Interviewer: How does a small binder grip a helical surface where methionines, leucines and aromatic rings lie among charged side chains? The target is a YbaB/EbfC DNA-binding family protein from Pseudonocardiaceae.

Target: MNPAGADPDAMMRQWNAQIQAKLRQADEMKQVANAVRVTQRSSDGSVSVTVDQNGVVSALDLTDAALRKQPAQLSAEILGVMRTAQAQIASRMQEAMAPIIGDDSATMGALMGGYQERFPEPPPGEPVAPPRPTGPADDDDFGGHNFARDDKGW

Starting minibinder: PEEERFRRLAEAMLRRFRRRFKEMFGGDDMNPAFIEFMIVVVERLRKKMMEALEEEGEFEEER

A model of the two together, with the target as the first chain:
């Protein structure tokens, strides 16, 4: 009666078990991803920015020393600290997911590809990555104009 | 006939998995990185299910 190998009920149970295991893994990943936070501080400690897994700023802390800076200087520091924090999201996510995904390099690579595309890290030894090449013949949107292609200012 | 029925069941299970995964991660606002993860997982599951069905077909054809 059963289950010696070509048992259709056993095959269906195995498929269901595989699916349920992946759903449990996804639930763990959701909880871990929602908890990821990256906090970066400026070198003098006067600016601190925290971002979540989507790169959204969830905290900005300024000291009295920050408030003594010129507005343009402070603005540039905040943006720089924010970009540095965002650049760490992919690696922080990889660290957080490793216990859940383990040695499954294919699924880890798929997940990390999306985070690395959204939040690229500068190459080692290159403190400032150049902008993506702006080939004069390319019409794709690069180059820091994500406000809108239209001239309406939105 | 039986193989095609199981193929339809496998695809239905995979559609249910995609739906549950999307609901778990916020539906329309799902992070694109998790979309890529889901695609790889679904394709890997589909491949294993189809390979199992092919093994059943080869065994049946031998005898």
């Amino acid at each position: 009666m059963n289950p010696a190998g070509a048992d259709p009920d056993a095959m269906m149970r195995q498929w269901n078990a595989q699916i349920q295991a992946k759903l449990r893994q996804a639930d763990e990943m959701k909880q871990v991803a929602n908890a990821v936070r990256v906090t970066q501080r400026s070198s003098d400690g006067s600016v601190s920015v925290t971002v979540d897994q989507n790169g959204v700023v969830s905290a900005l802390d300024l000291t009295d020393a920050a408030l003594r800076k010129q507005p343009a200087q402070l603005s540039a520091e905040i943006l720089g600290v924010m970009r540095t924090a965002q650049a760490q999201i992919a690696s922080r996510m990889q660290e957080a997911m490793a216990p859940i995904i383990g040695d499954d390099s294919a699924t880890m690579g798929a997940l990390m590809g999306g985070y690395q595309e959204r939040f690229p890290e500068p190459p080692p030894g290159e403190p400032v990555a150049p902008p993506r090449p702006t080939g004069p013949a390319d019409d794709d949107d690069f180059g820091g104009h994500n406000f809108a292609r239209d001239d309406k200012g939105w | 006939p039986e193989e095609e029925r199981f193929r339809r069941l496998a695809e239905a299970m995979l559609r249910r998995f995609r739906r549950r995964f999307k609901e778990m991660f916020g539906g329309d606002d799902m992070n694109p990185a998790f979309i890529e993860f889901m695609i790889v997982v679904v394709e890997r599951l589909r491949k294993k299910m189809m390979e199992a069905l092919e093994e059943e077909g080869e065994f049946e054809e031998e005898r």

Designer: It offers two helices joined by a loop, and every mutation is on that binder. The structures and all conclusions about binding here are computed, not measured.

Interviewer: Binder M13 lies against target M12, W15, N16 and I19, and R20 against target L23. Predict how M13Y with R20E shifts affinity.

Designer: Downward; predicted affinity drops sharply. No reliable pose emerges. A bulky ring may crowd the site, or the charge reversal may be unfavorable.

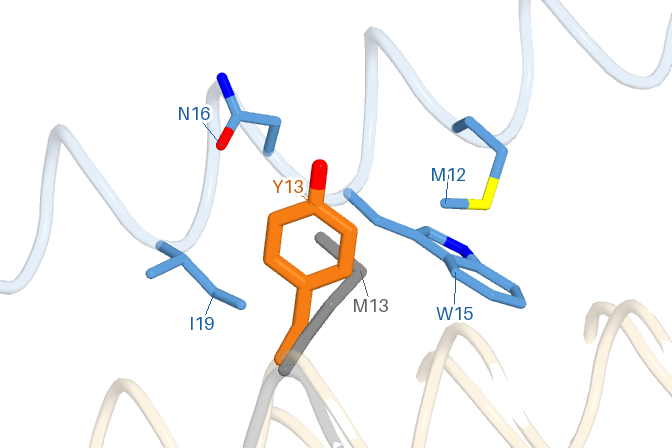
M13Y overlaid on the earlier pose near target M12, W15, N16 and I19, with the old side chain gray, the new orange and target residues blue. Only one of the repeated predictions is pictured each time, with dashes for its possible hydrogen bonds; the discussion ignores those that don't recur across predictions.

Interviewer: M24 touches target A26 and D27, its backbone hydrogen-bonding to K30, while E56 touches target A6. Is the binder improved by M24I with E56Y?

Designer: It appears so in the prediction. I24 keeps those contacts and also rests against target K30, and Y56 reaches target P8. Extra nonpolar contact at either site could explain it. Both mutations enter the working design.

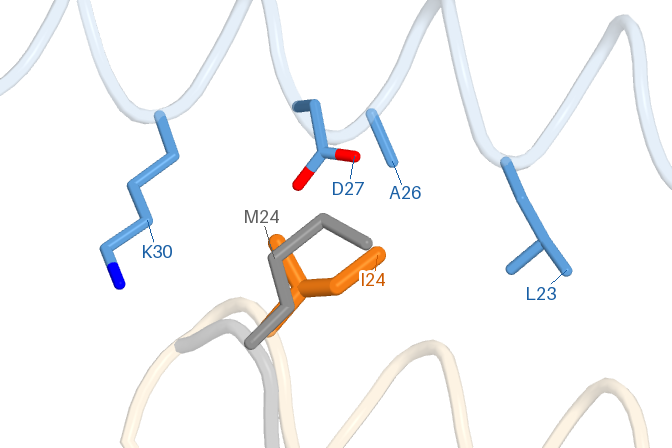
M24I beside target L23, A26, D27 and K30.

Interviewer: E36 touches target A110, and L53 target M11 and W15. Does E36D with L53K reduce binding?

Designer: Yes, predicted binding falls steeply. D36 still meets A110, but K53 leaves the target. A charge probably suits that greasy patch poorly, though the shorter acid may contribute.

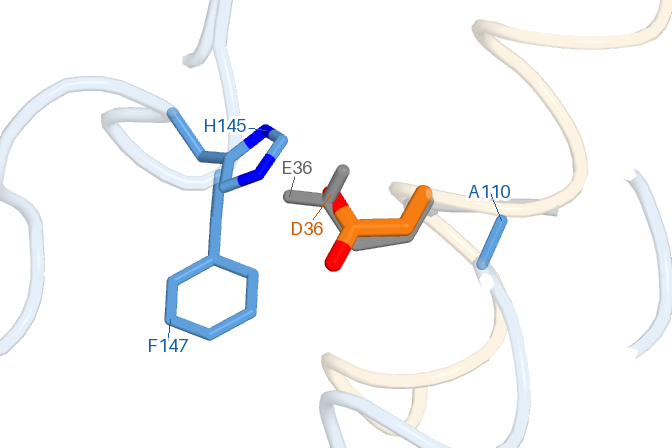
E36D near target A110, H145 and F147, with the old binder overlaid on the new pose.

Interviewer: V40 sits against target T107. Which way does affinity move with V40H and, at that same leucine, L53I?

Designer: Neither way; it is likely about unchanged. H40 hydrogen-bonds to T107 and touches target A106 and A110, while I53 keeps only W15. Gains and losses may cancel, and the working design stays.

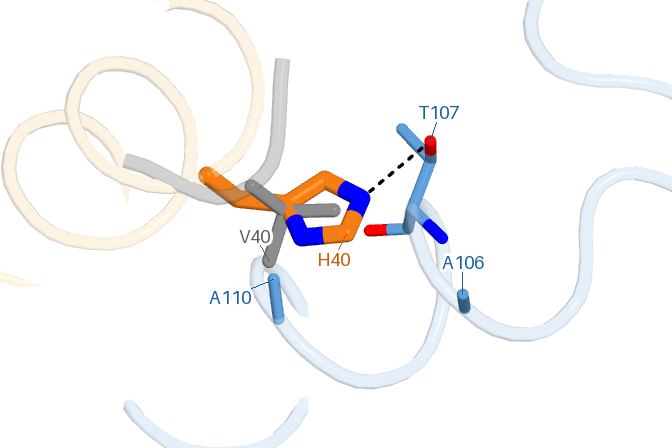
V40H beside target A106, T107 and A110.

Interviewer: F25 lies on target A26, M29 and K30, and E55 grazes target N2. Do F25Y and E55H help?

Designer: Apparently not; modelled binding worsens. Y25 hydrogen-bonds to the backbone of A26 and K30 but loses M29, while H55 only brushes target G5. The new bonds may not repay burying a hydroxyl.

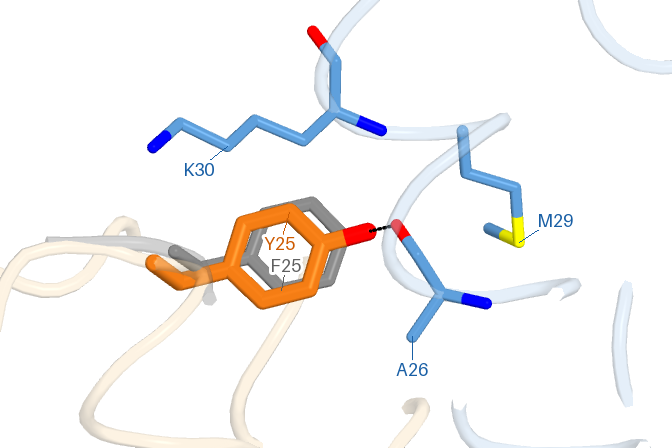
F25Y beside target A26, M29 and K30.

Interviewer: M13 now touches target W15, N16 and I19, and R63 skims target N2. Does M13Q with R63A weaken binding?

Designer: Yes, in the prediction. Q13 hydrogen-bonds to W15 but gives up N16 and I19, and A63 has no lasting contact. The lost packing may matter, but the mutations cannot be separated.

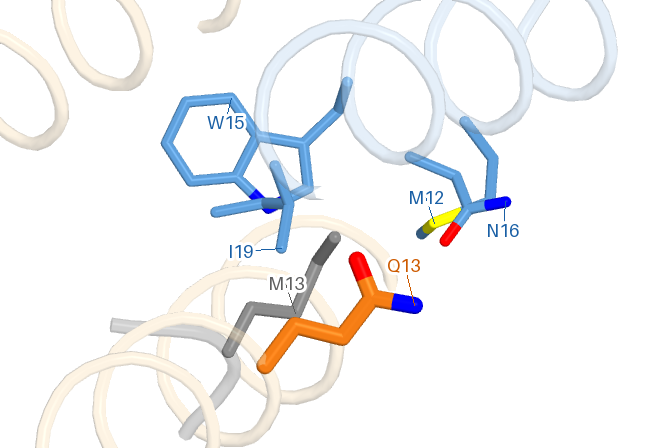
M13Q beside target M12, W15, N16 and I19.

Interviewer: Binder A33 nestles against target L111, G114 and Y115, while E62 has no steady partner. Predict the effect of A33T with E62M.

Designer: Affinity likely drops a long way. T33 keeps those neighbors and hydrogen-bonds to target R118, and M62 stays off the target. Binder F34 loses target Y115, so the branched threonine may disturb a close fit.

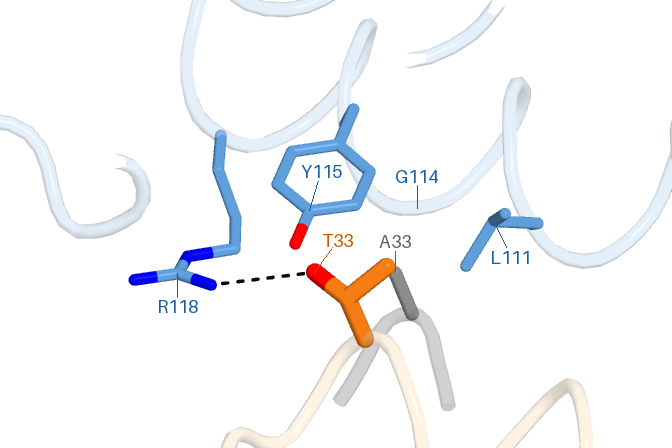
A33T beside target L111, G114, Y115 and R118.

Interviewer: M49 covers target W15 and I19. Is M49E, together with R63Y at the lightly touching tail, an improvement?

Designer: It appears not; the prediction is far worse, with no dependable pose. Putting a carboxylate against those hydrophobic side chains is the likelier cause.

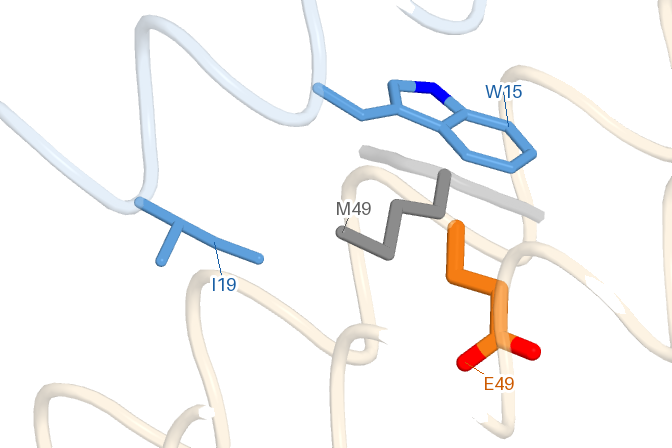
M49E overlaid on the earlier pose near target W15 and I19.

Interviewer: F21 touches target A26, and L53 still meets target M11 and W15. Does F21M with L53R reduce binding?

Designer: Yes, computed binding declines. M21 keeps A26 and adds target L23, but R53 loses its hold. As with lysine, a charge seems unsuited there.

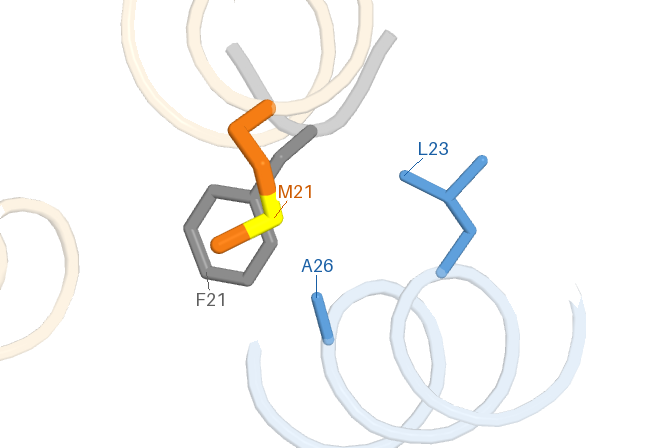
F21M beside target L23 and A26.

Interviewer: Loop residue N31 only grazes target N54 and Y115. Where does affinity go with N31F and L53V?

Designer: Likely nowhere much. F31 spreads across target N54, G114, Y115, R118 and F119, while V53 hardly reaches W15. The ring may offset the smaller valine, or neither may matter much. Neither is kept.

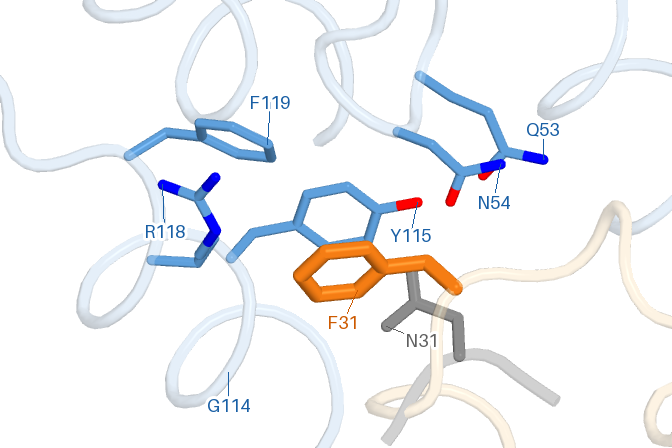
N31F beside target Q53, N54, G114, Y115, R118 and F119.

Interviewer: F37 contacts target M29, I101 and T107, and E55 skims target N2. Is the binder improved by F37V with E55D?

Designer: It appears so; predicted binding rises. V37 meets target A110 and L111 instead, and binder L45 gains target Q18 and K22. D55 only brushes target M1. The smaller valine may let the second helix settle better. Both mutations join the working design.

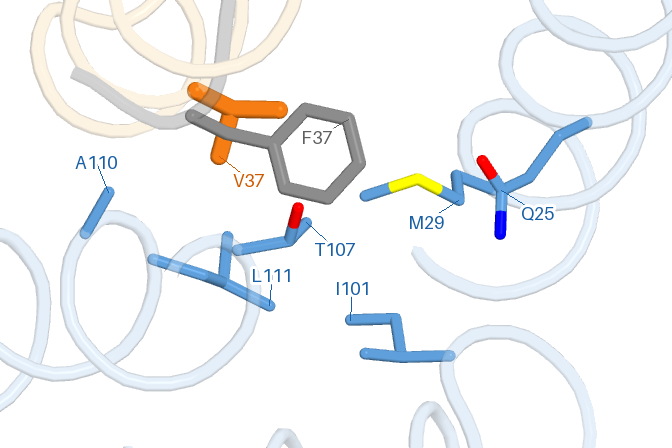
F37V among target Q25, M29, I101, T107, A110 and L111.

Interviewer: F34 sits among target M29, A33, M97, L111 and Y115, and V40 now touches target A106 and A110. Does F34W with V40H reduce binding?

Designer: Yes, as modelled. W34 hydrogen-bonds to Y115 but loses target A33, and H40 touches only A110. Since histidine was tolerated in an earlier pairing, the oversized indole is the likelier culprit.

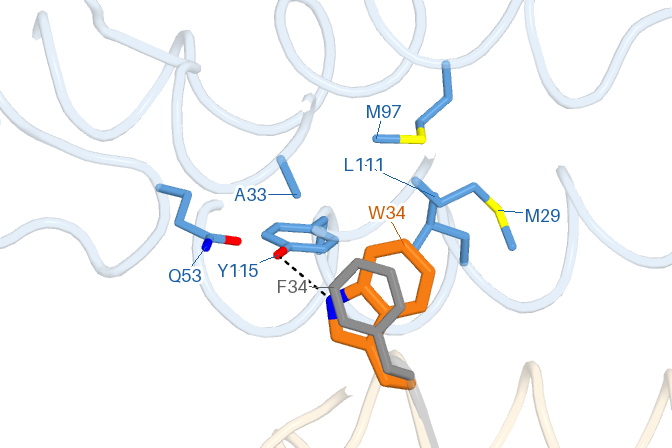
F34W among target M29, A33, Q53, M97, L111 and Y115.

Interviewer: V37 rests on target A110 and L111, and V41 on target K22. Predict the shift from V37F with V41Q.

Designer: Steeply downward, by prediction. F37 returns to target M29 and T107, and Q41 hydrogen-bonds to K22 and T107. Binder F34 loses target M97 and L45 loses K22, suggesting that the larger pair disrupts nearby packing.

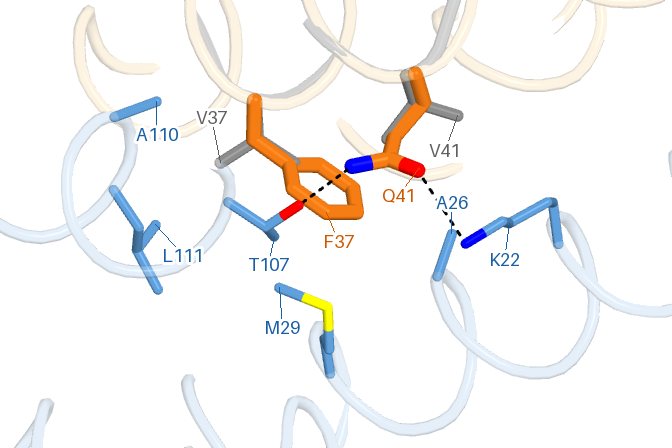
V37F and V41Q among target K22, A26, M29, T107, A110 and L111.

Interviewer: G27 has no regular target partner, and A52 touches target M11. Do G27E and A52D improve things?

Designer: It appears not; the prediction barely changes. E27 stays clear of the target, while D52 keeps M11 and hydrogen-bonds to target W15. That bond may just repay the cost of shedding water. The working design stands.

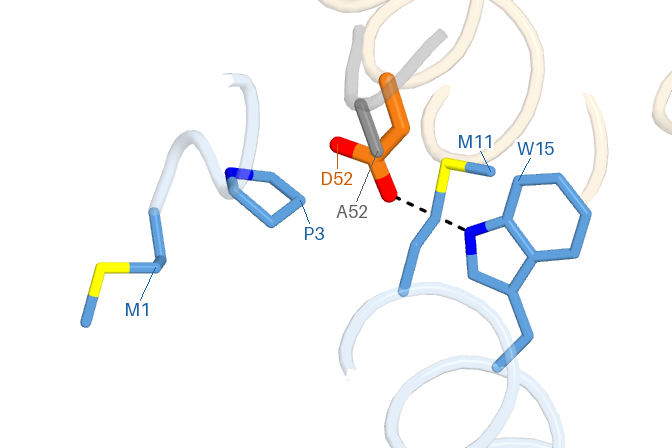
A52D near target M1, P3, M11 and W15.

Interviewer: L45 lies against target Q18 and K22. Does L45Q, with V37F again replacing the valine by target A110 and L111, reduce binding?

Designer: Yes, it is predicted to. Q45 hydrogen-bonds to Q18 and touches target I19. F37 meets target M29, T107 and L111, while binder F34 loses target M29 and M97. The two rings may compete for room.

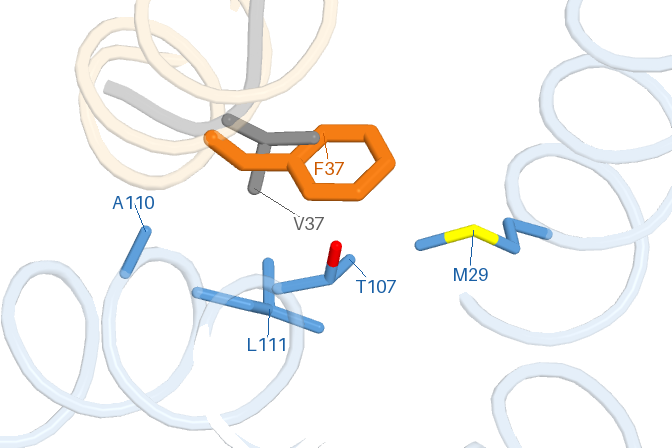
V37F beside target M29, T107, A110 and L111.

Interviewer: M13 currently spans target M12, W15, N16 and I19, and A52 touches target M11. Which way do M13Q and A52D move affinity?

Designer: Neither way, it is predicted, so neither stays. Q13 keeps only I19, while D52 touches target A4, M11 and W15, again hydrogen-bonding to the tryptophan. Methionine therefore seems dispensable in this setting, and the contacts don't explain why the earlier glutamine variant fared worse.

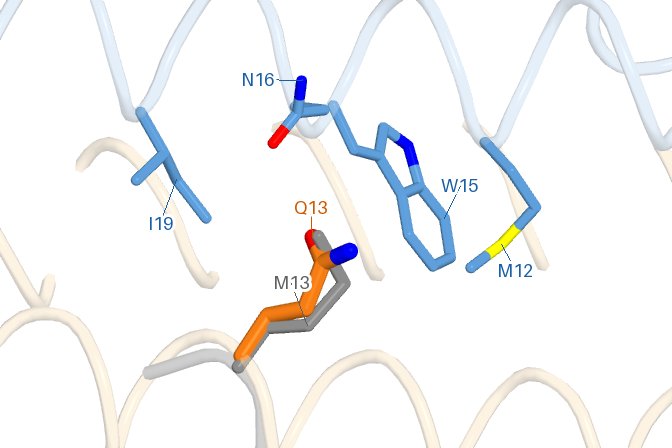
M13Q near target M12, W15, N16 and I19.

Interviewer: Take the contact-free G27 again, and L45 against target Q18 and K22. Is G27E with L45Q an improvement?

Designer: It appears not; computed binding is about level, and neither is kept. E27 remains unengaged, and Q45 again bonds to Q18 and touches target I19. That tolerance points toward V37F as the cause of the earlier decline.

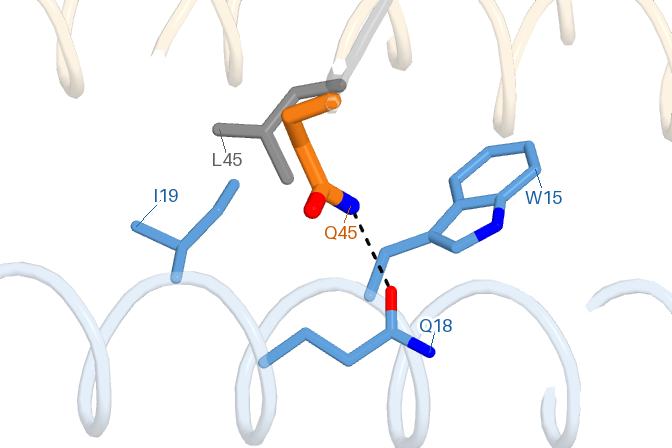
L45Q near target W15, Q18 and I19, with the old binder overlaid on the new pose.

Interviewer: F21 touches target A26, and L53 now touches only target M11. Does F21R with L53R reduce binding?

Designer: Yes, severely in the prediction, with no trustworthy pose. Both put charges against nonpolar surface, which probably costs too much, though their shares are unknown.

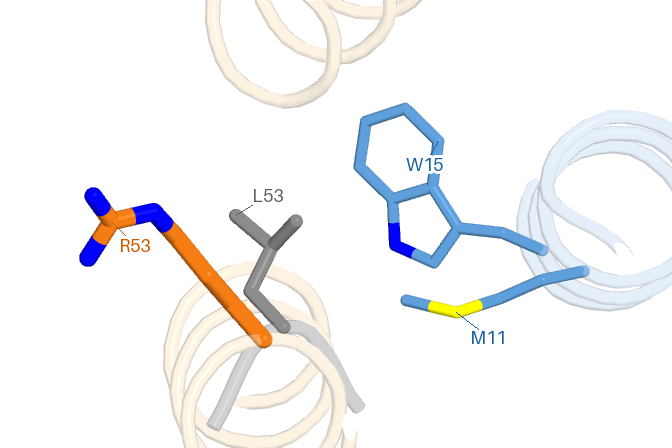
L53R near target M11 and W15.

Interviewer: Which design comes out best overall?

Designer: The one carrying M24I, F37V, E55D and E56Y. Its modelled interface is confident, and it is predicted to bind far better than the start.

Final binder: PEEERFRRLAEAMLRRFRRRFKEIFGGDDMNPAFIEVMIVVVERLRKKMMEALEDYGEFEEER

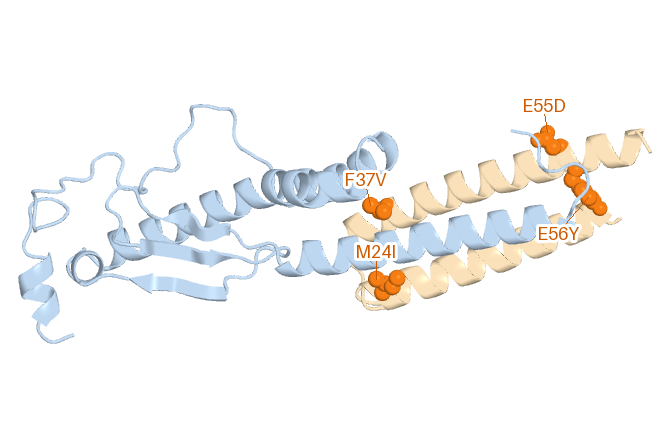
The final complex, target pale blue and binder pale orange, with side chains that differ from the start as orange spheres.

Interviewer: What does this target want from a binder?

Designer: The predictions favor a largely hydrophobic face. On the first helix, F6, M13, F17, F21, I24 and F25 follow the target helix from P8 to K30. On the second, they favor small A33, phenylalanine at 34 and compact V37 around target L111 and Y115, with R44 forming a salt bridge to target D104. Positions 49 and 53 suit nonpolar side chains near target W15 and M11, and Y56 covers target A6 and P8.

Polar residues appear tolerable at 27, 45 and 52, and sometimes at 13 and 40. The predictions argue against charges at 21, 49 and 53, extra bulk at 33, 34 and 37, and trusting a new hydrogen bond to replace lost packing. Because the mutations come in pairs, these individual preferences remain inferences.